Engineering an antibody Fv against a RinA-family phage activator

The target is a phage transcriptional activator of the RinA family, possibly a single domain of the full protein. The site consists mostly of helices, with adjoining loop residues, and offers a mixture of charged, polar and hydrophobic side chains. All structures and outcomes below are unverified predictions from modelling rather than measurements.

Target sequence: MAETAEQYFKCYYSGKWEHDLAWRIHDLKYSHSTQDENVGGGRVKNVNTTLNSTIANIAAVEDDKIVRELRHKIETVKNYELSLDDYHVNLLKLRYAKKRHTWINDSNRLYKSVRQCQSDLKAIKDDFTQSVLFQPVENSTP

Starting Fv: VH: QVQLLESGAVLARPGTSVKISCKASGFSVSNNNMHWVKQRPGQGLEWIGGNYPQLGKIMYDPKFQGRVTITADTSTSTVFMELSSLRSEDTAVYYCARLKLFSLQYWGQGTLVTVSS VL: DIQMTQSPSSLSASVGDRVTITCKASQDIGDRLSWYQQKPEKAPKSLIYYASNLQDGVPSRFSGSGSGTDYTLTISSLQPEDFATYYCLQFYKNPLTFGGGTKVEIK

The two are predicted to dock like this:
Amino acid sequence: MAETAEQYFKCYYSGKWEHDLAWRIHDLKYSHSTQDENVGGGRVKNVNTTLNSTIANIAAVEDDKIVRELRHKIETVKNYELSLDDYHVNLLKLRYAKKRHTWINDSNRLYKSVRQCQSDLKAIKDDFTQSVLFQPVENSTP
Amino acid sequence: QVQLLESGAVLARPGTSVKISCKASGFSVSNNNMHWVKQRPGQGLEWIGGNYPQLGKIMYDPKFQGRVTITADTSTSTVFMELSSLRSEDTAVYYCARLKLFSLQYWGQGTLVTVSS
Amino acid sequence: DIQMTQSPSSLSASVGDRVTITCKASQDIGDRLSWYQQKPEKAPKSLIYYASNLQDGVPSRFSGSGSGTDYTLTISSLQPEDFATYYCLQFYKNPLTFGGGTKVEIK
Repeated sequence: MAETAEQYFKCYYSGKWEHDLAWRIHDLKYSHSTQDENVGGGRVKNVNTTLNSTIANIAAVEDDKIVRELRHKIETVKNYELSLDDYHVNLLKLRYAKKRHTWINDSNRLYKSVRQCQSDLKAIKDDFTQSVLFQPVENSTP
Repeated sequence: QVQLLESGAVLARPGTSVKISCKASGFSVSNNNMHWVKQRPGQGLEWIGGNYPQLGKIMYDPKFQGRVTITADTSTSTVFMELSSLRSEDTAVYYCARLKLFSLQYWGQGTLVTVSS
Repeated sequence: DIQMTQSPSSLSASVGDRVTITCKASQDIGDRLSWYQQKPEKAPKSLIYYASNLQDGVPSRFSGSGSGTDYTLTISSLQPEDFATYYCLQFYKNPLTFGGGTKVEIK
């Protein structure tokens, strides 16, 4: 199923997708070479075998479906963010931070009422859904 | 500062084409939805079309489909609207505007196109 | 296409009056609606976005309300600079469609 605007912002601003990307790249680069390397008794390791394995794994990273999908999702939010002013970017960063914040604390930092901030976040999610994800938005949200 | 500056007024003959420019400053046209609105003298506002760069699409009101082409040049930060096969009812002011969060927040000053025989 | 029926088409009012302008959509547009003010020979100016959010720099006497198909712009106490033509615009579905406009004139 397609990710929602909520999931995009949650996973992007918490750092989850950057972390998952870094983990996947590391796994692809080093999954075989480190354990298969001839590291015997602290002597000189086989530099040519390690280099060849790393070069081949770097090429596999660029072709990897999960890497491509994560990069695309991260870039999608980054490009959308560039269309927003500082207030709306800061609203997203505060509301989707890894640590939970109250609406009162976030609205005070943004110098806006809680009602205004809540309405602006709803507008951002609807805009992202309709203009970026090209998905139907719910008309009767509470 | 966000600013949209449109090209100057045009006097055109029926059956010809016109190309209007809209130079943006203070933001990148490659990441922003730029739209065009028509207003005939003494009449209301009418949406022509707009780009949706994150969707990779340009959308038009069907009434203008086939006669209007919207393009952009990111190197000059300029959006264009070309209207062909001009008719007398195309005499109007043409606005460019930036769409953000369900609002046309920033507008060009408008370009008057006069079509006369 | 979504039709936006704006009413009244014109009205006369005095400074200090409460003015109410409505837009009715032919289907539910889920608050994807904005309000504009236009003075003669000028580009429109955005007043309200997302049905009820006041644009920065717009006086608090302007407010937007409504949901679903029925939306309202209210000017709580009309000022001399508010005599203008007002438009709504829906963003729910392309083509984007304006209401027909409401000309607010001095009584």

Numbering is sequential along each chain. Binder residues are marked VH or VL, and unmarked residues belong to the target. Each mutant is made from, and compared with, the best design so far, called the incumbent.

The first mutant is VL G30P/Y50F. VL G30, in CDR-L1, has no steady contact, while VL Y50, in CDR-L2, lies against K122, A123 and D126 and hydrogen-bonds to both charged residues. This variant is predicted to bind far less tightly than the incumbent. The pose shifts, and the phenylalanine touches only K122 and A123. The missing hydroxyl is a likely cause, although the proline, which makes no contact, could also strain its loop.

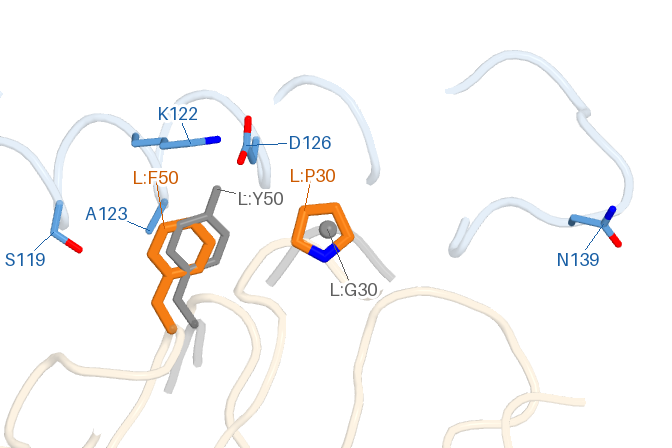
VL Y50F and G30P near K122, A123 and D126, with old side chains gray, new ones orange and target residues blue. These views use one predicted model apiece and draw its polar contacts as dashes; the text counts only contacts that most of the models share.

In VL Y50G/F91W/Y92W, the same tyrosine changes along with two CDR-L3 residues. VL F91 hydrogen-bonds through its backbone to Q130, which VL Y92 only grazes. The binder bearing these mutations is expected to stick about as well as the incumbent, which stays. It adopts a different pose, with VL W91 against L82 and S83, VL W92 against N79 and V132, and the glycine out of contact. The large rings may compensate for the lost tyrosine, so the tie says little about its value in the original pose.

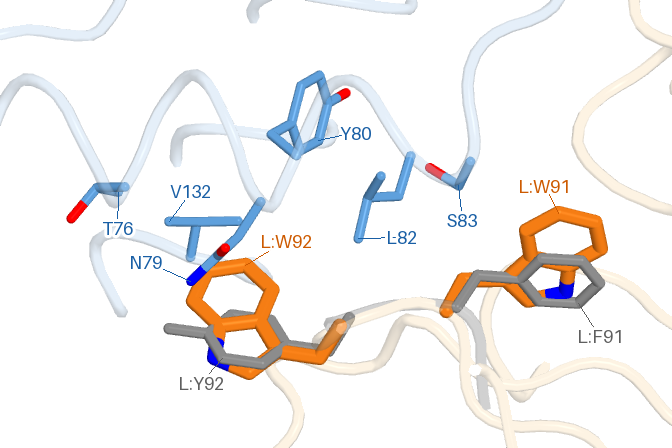
VL F91W and Y92W near N79, L82, S83 and V132, with the old binder superimposed on the new pose.

VH Y52L/L101G changes a CDR-H2 tyrosine with no steady contact and a CDR-H3 leucine that rests on H88, I124 and D127. Predicted affinity sinks far below the incumbent's, and the binder cannot be placed reliably. Glycine removes a hydrophobic side chain and loosens the loop, either of which could matter, but the two mutations are not tested separately.

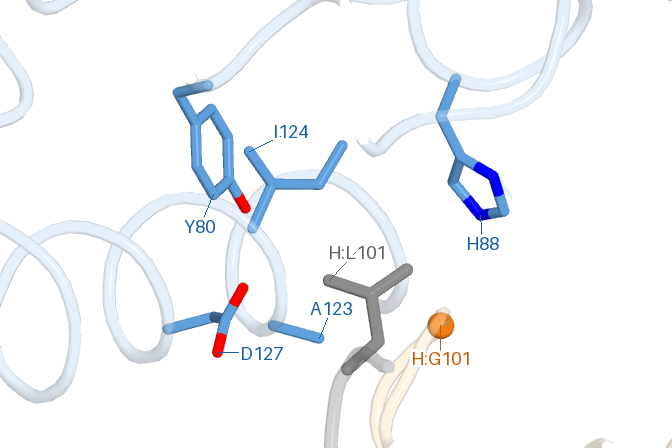
VH L101G near H88, I124 and D127, superimposed on the earlier design's pose.

VH N32T/F102K alters a CDR-H1 contact with S83 and a CDR-H3 ring lying against D126 and D127. The variant is predicted to bind far more weakly than the incumbent, and no dependable pose emerges. Lysine might seem a natural partner for two aspartates, but this position may need nonpolar packing more than charge. The threonine could share the blame.

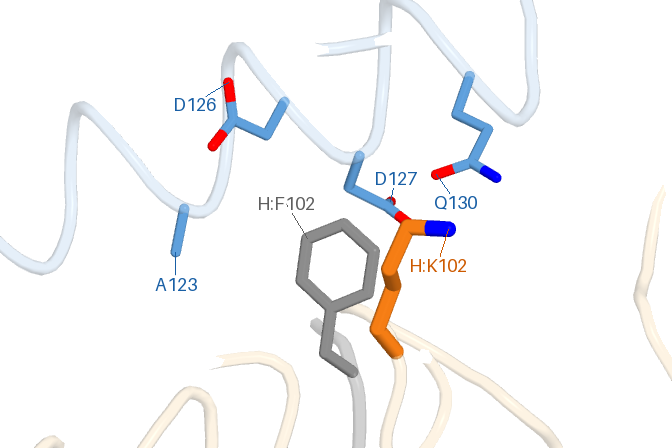
VH F102K near D126 and D127.

Next comes VH L55Y/L101N with VL Y49N. VH L55, in CDR-H2, touches S131, V132 and F134, VH L101 meets H88, I124 and D127, and the framework residue VL Y49 hydrogen-bonds to D120. This binder is expected to stick far worse than the incumbent. Its placement is uncertain, so no new contacts can be read. Plausibly, asparagine is too polar beside I124 or too short to reach D120.

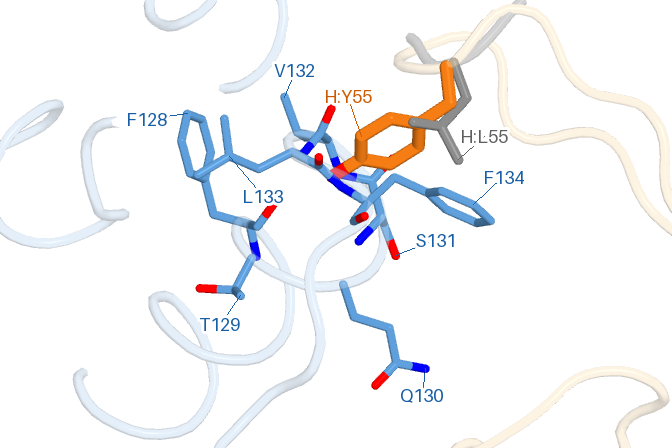
VH L55Y near S131, V132 and F134, superimposed on the earlier design's pose.

VH L55Y returns with VL R32E/Y49H/Y50E. VL R32, in CDR-L1, forms a salt bridge with D126, and the two VL tyrosines bond to D120, K122 and D126. Modelled affinity falls far below the incumbent's, again without a reliable pose. Both glutamates replace partners of the acidic D126, which makes charge repulsion a reasonable guess.

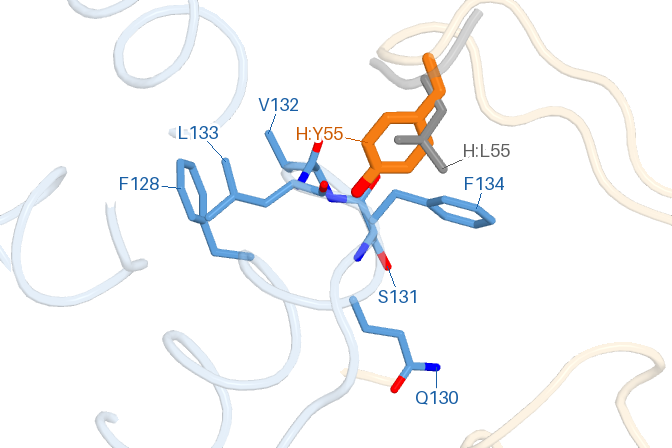
VH L55Y beside S131, V132 and F134, overlaid on the earlier design's pose.

VH L55E/L101I with VL Y50L/Y92S changes the leucines beside F134 and I124, the tyrosine bonded to K122 and D126, and a faint contact with Q130. The variant is predicted to bind much less tightly than the incumbent, and its position is unresolved. Placing a charge beside hydrophobic residues or losing the VL Y50 hydroxyl could each be costly. The conservative isoleucine cannot be judged in such company.

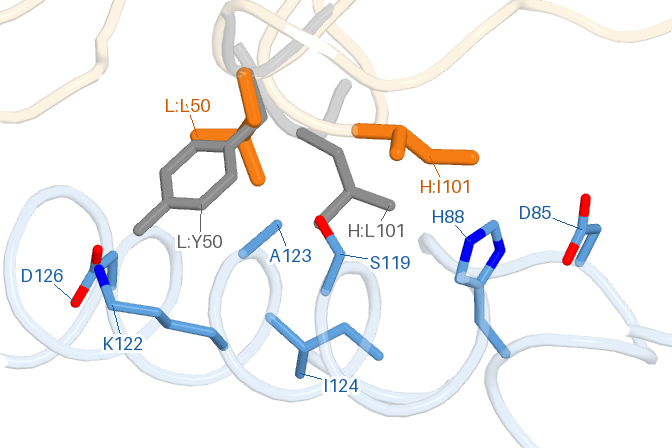
VH L101I and VL Y50L near H88, K122, I124 and D126, superimposed on the earlier design's pose.

VH Q54F is paired with VL F91L. VH Q54, in CDR-H2, lies against N79, Y80 and V132 and hydrogen-bonds to the N79 backbone, while VL F91 uses its own backbone to bond to Q130. The binder bearing this pair is expected to stick better than the incumbent and replaces it. VH F54 gives up the hydrogen bond but keeps the same neighbors, and a ring probably suits Y80 and V132 better than an amide. VL L91 retains the backbone bond. VH N31 also gains contact with N79, and VH K100 with S83 and L84, so credit is hard to divide.

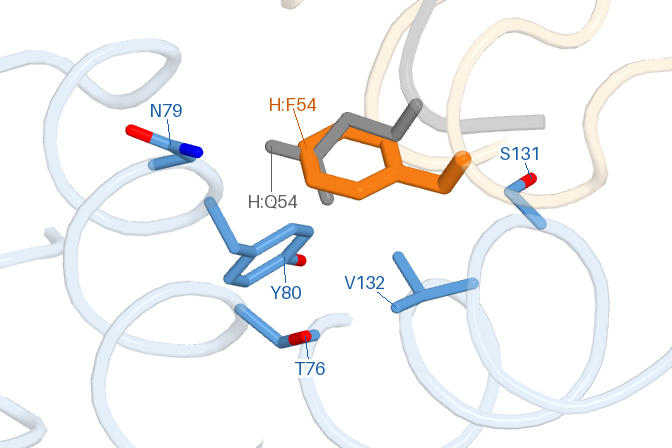
VH Q54F near N79, Y80 and V132.

The next mutant is VH L55N/L99Q with VL N94W. VH L55 touches S131, V132 and F134, VH L99 in CDR-H3 has no steady partner, and VL N94 in CDR-L3 shares a backbone hydrogen bond with N139. Predicted affinity rises above the incumbent's, and all three mutations are carried forward. VH N55 bonds to the V132 backbone while still touching F134, VH Q99 brushes D127, Q130 and S131, and VL W94 settles against Q130 and F134. VH Y52 also reaches F134, and VH N33 bonds to S131. Fuller enclosure of F134 may help outweigh the contacts VH K100 loses with S83 and L84.

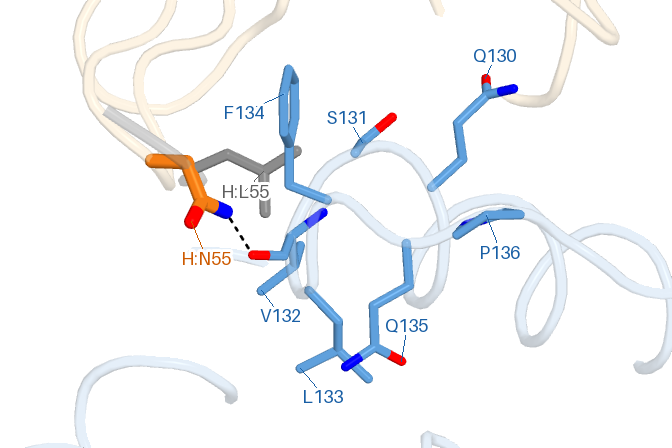
VH L55N near S131, V132 and F134.

VH L101K is combined with VL R32L/Y50W/N53K. VH L101 still rests on H88, I124 and D127. VL R32 now reaches V137, E138 and N139 as well as D126, though it sits near the like-charged K122. VL Y50 bonds to K122 and D126, and VL N53, in CDR-L2, to Q116, S119 and D120. The variant is predicted to bind far less tightly than the incumbent, with no trustworthy pose. Likely costs include a charge pushed against I124 and disruption of the light chain's hydrogen bonds.

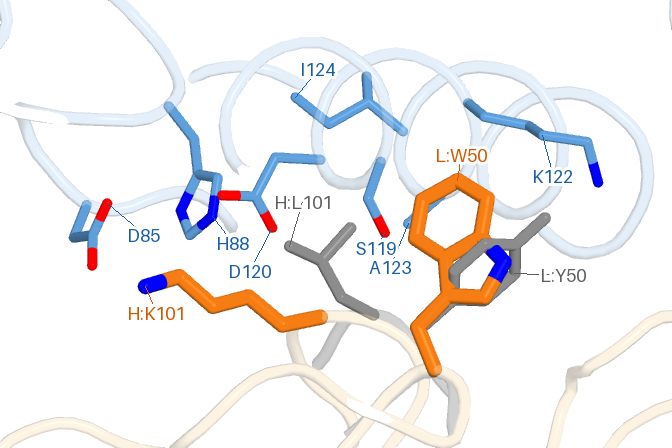
VH L101K and VL Y50W near H88, K122, A123 and I124, superimposed on the earlier design's pose.

In VH Y52K/R98G with VL R32K/Y49R, the outgoing residues are VH Y52 against F134, VH R98 bonded to the S83 backbone, VL R32 reaching D126 and V137 to N139, and VL Y49 bonded to D120. This binder is expected to stick far worse than the incumbent. VL K32 keeps the D126 salt bridge and VL R49 forms one with D120, but neither new VH residue holds a contact. VH N33, N55 and K57 also lose their links to S131, V132 and F134. Salt bridges apparently cannot make up for a loosened hold around F134.

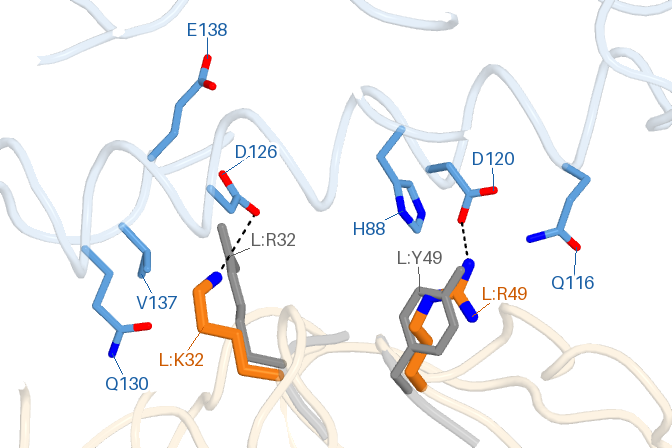
VL R32K and Y49R near D120 and D126.

VH F102L/Q105D with VL G30K/R32S replaces the ring against D126 and D127, the noncontacting VH Q105, a glycine that grazes N139, and the arginine with its D126 salt bridge. Modelled affinity climbs above the incumbent's, making this mutant the new incumbent. VH L102 keeps both aspartates, extends to Q130 and V137, and bonds through its backbone to D127. VL K30 and S32 make only faint contacts, and VH D105 none. Leucine may fit more snugly, and removing the arginine may ease repulsion from K122, though neither effect is isolated. Elsewhere, VH N31 bonds to the N79 backbone and VH Y52 reaches Q130, while VH N55 loosens from F134.

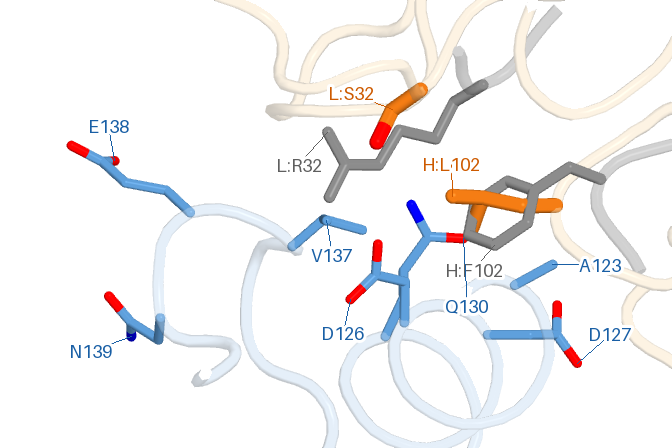
VH F102L and VL R32S near D126, D127, Q130 and V137.

The mutations VH Y52I/I58K and VL W94L come next. VH Y52 lies against Q130 and F134, VH I58 grazes F134, and VL W94 covers Q130, F134, Q135 and P136. The variant is predicted to bind less tightly than the incumbent. VH I52 retains only F134, VH K58 has no steady contact, and VL L94 just brushes Q130. VH N33 and F54 also lose S131. The smaller aliphatic side chains probably cannot cover this surface as the rings do.

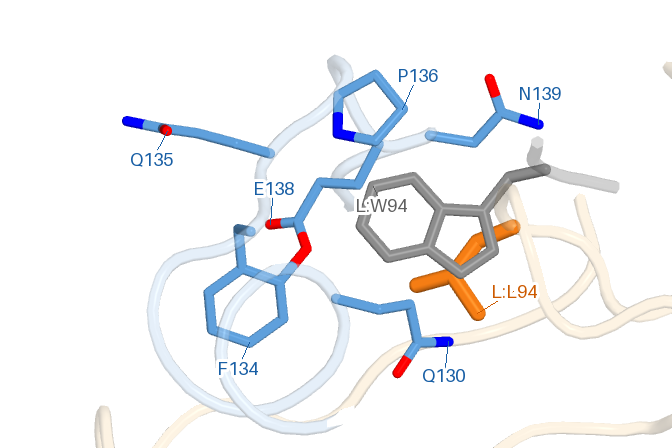
VL W94L near Q130, F134, Q135 and P136.

VH F54L/L101F with VL Y50D/L91Y changes four contacts: VH F54 with N79, Y80, S131 and V132, VH L101 with H88 and I124, VL Y50 with K122, A123 and D126, and the VL L91 backbone with Q130. The resulting binder is expected to stick far worse than the incumbent. VL D50 forms a salt bridge with K122 but lies close to D126, which probably repels it. VH F101 spreads to L84, A123 and D127, yet VH L54 loses S131, and both VL Y91 and Y49 lack the earlier hydrogen bonds. Broader contact at one position need not improve the whole fit.

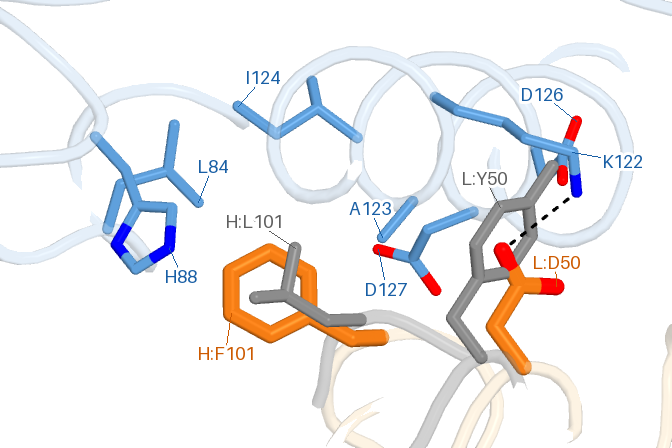
VH L101F and VL Y50D near H88, K122, I124 and D126.

VH N55L/K57L with VL Y50L puts leucine at three positions. VH N55 by now only skims S131 to F134, VH K57 rests on F134, and VL Y50 bonds to D126. Predicted affinity drops below the incumbent's. VH L55 makes firmer contact, but VH L57 hardly reaches F134, and VL L50 keeps only K122 and A123. Losing the D126 bond is again a plausible cost, alongside lost contacts with N79, Q130 and S131 elsewhere.

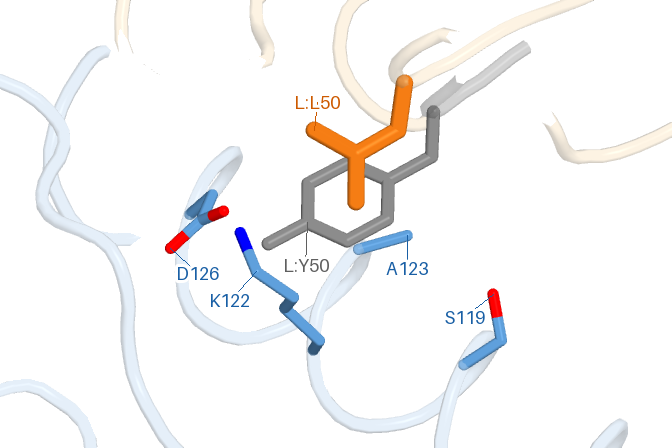
VL Y50L near K122, A123 and D126.

VH L102P with VL Y50P/Y92T alters the leucine whose backbone bonds to D127, the tyrosine bonded to D126, and VL Y92, which now lies against V137 and E138 and shares a backbone bond with V137. The variant is predicted to bind far less tightly than the incumbent. The pose shifts, VH P102 touches only F134, VL P50 loses contact, and VL T92 keeps just the backbone bond. Proline has no backbone NH to donate and restricts loop shape, which could explain the disruption.

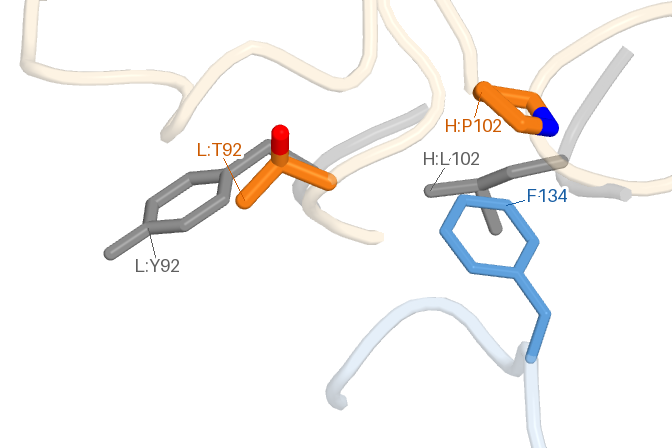
VH L102P and VL Y92T with F134, showing the old binder superimposed on the new pose.

The best design therefore carries VH Q54F/L55N/L99Q/F102L/Q105D and VL G30K/R32S/F91L/N94W. It is predicted to bind far better than the starting Fv, and its interface is modelled with confidence.

Final Fv: VH: QVQLLESGAVLARPGTSVKISCKASGFSVSNNNMHWVKQRPGQGLEWIGGNYPFNGKIMYDPKFQGRVTITADTSTSTVFMELSSLRSEDTAVYYCARQKLLSLDYWGQGTLVTVSS VL: DIQMTQSPSSLSASVGDRVTITCKASQDIKDSLSWYQQKPEKAPKSLIYYASNLQDGVPSRFSGSGSGTDYTLTISSLQPEDFATYYCLQLYKWPLTFGGGTKVEIK

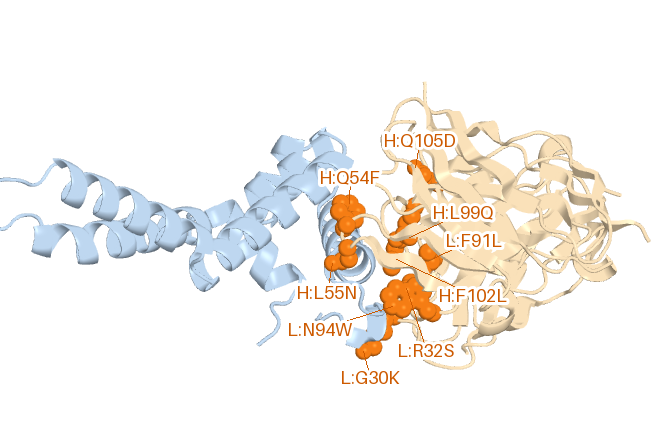
The whole final complex, with the target pale blue, the binder pale orange and side chains that differ from the start as orange spheres.

Since the mutations come in groups, the lessons for single positions remain inferences. The predictions favor aromatic cover for the target's hydrophobic patches: VH F54 against Y80 and V132, and VH Y52 and VL W94 around F134, supported by VH K57 and M59. In CDR-H3 they favor leucines, with VH L101 against H88 and I124 and VH L102 against D126, D127, Q130 and V137.

The target's polar groups appear best served by neutral hydrogen-bonding side chains. VH Q99 bonds to D127, Q130 and S131 in the final model, VH N33 to S131, VL Y49 to D120, VL Y50 to D126, and VL N53 to Q116 and S119. CDR-L3 adds backbone bonds to Q130 and V137 and a salt bridge from VL K93 to E138, whereas the VL R32 salt bridge seems dispensable.

The predictions argue against replacing VL Y50 in this pose, placing acidic residues near D126, putting glycine or polar residues at VH 101, using lysine or proline at VH 102, and shrinking the rings around F134.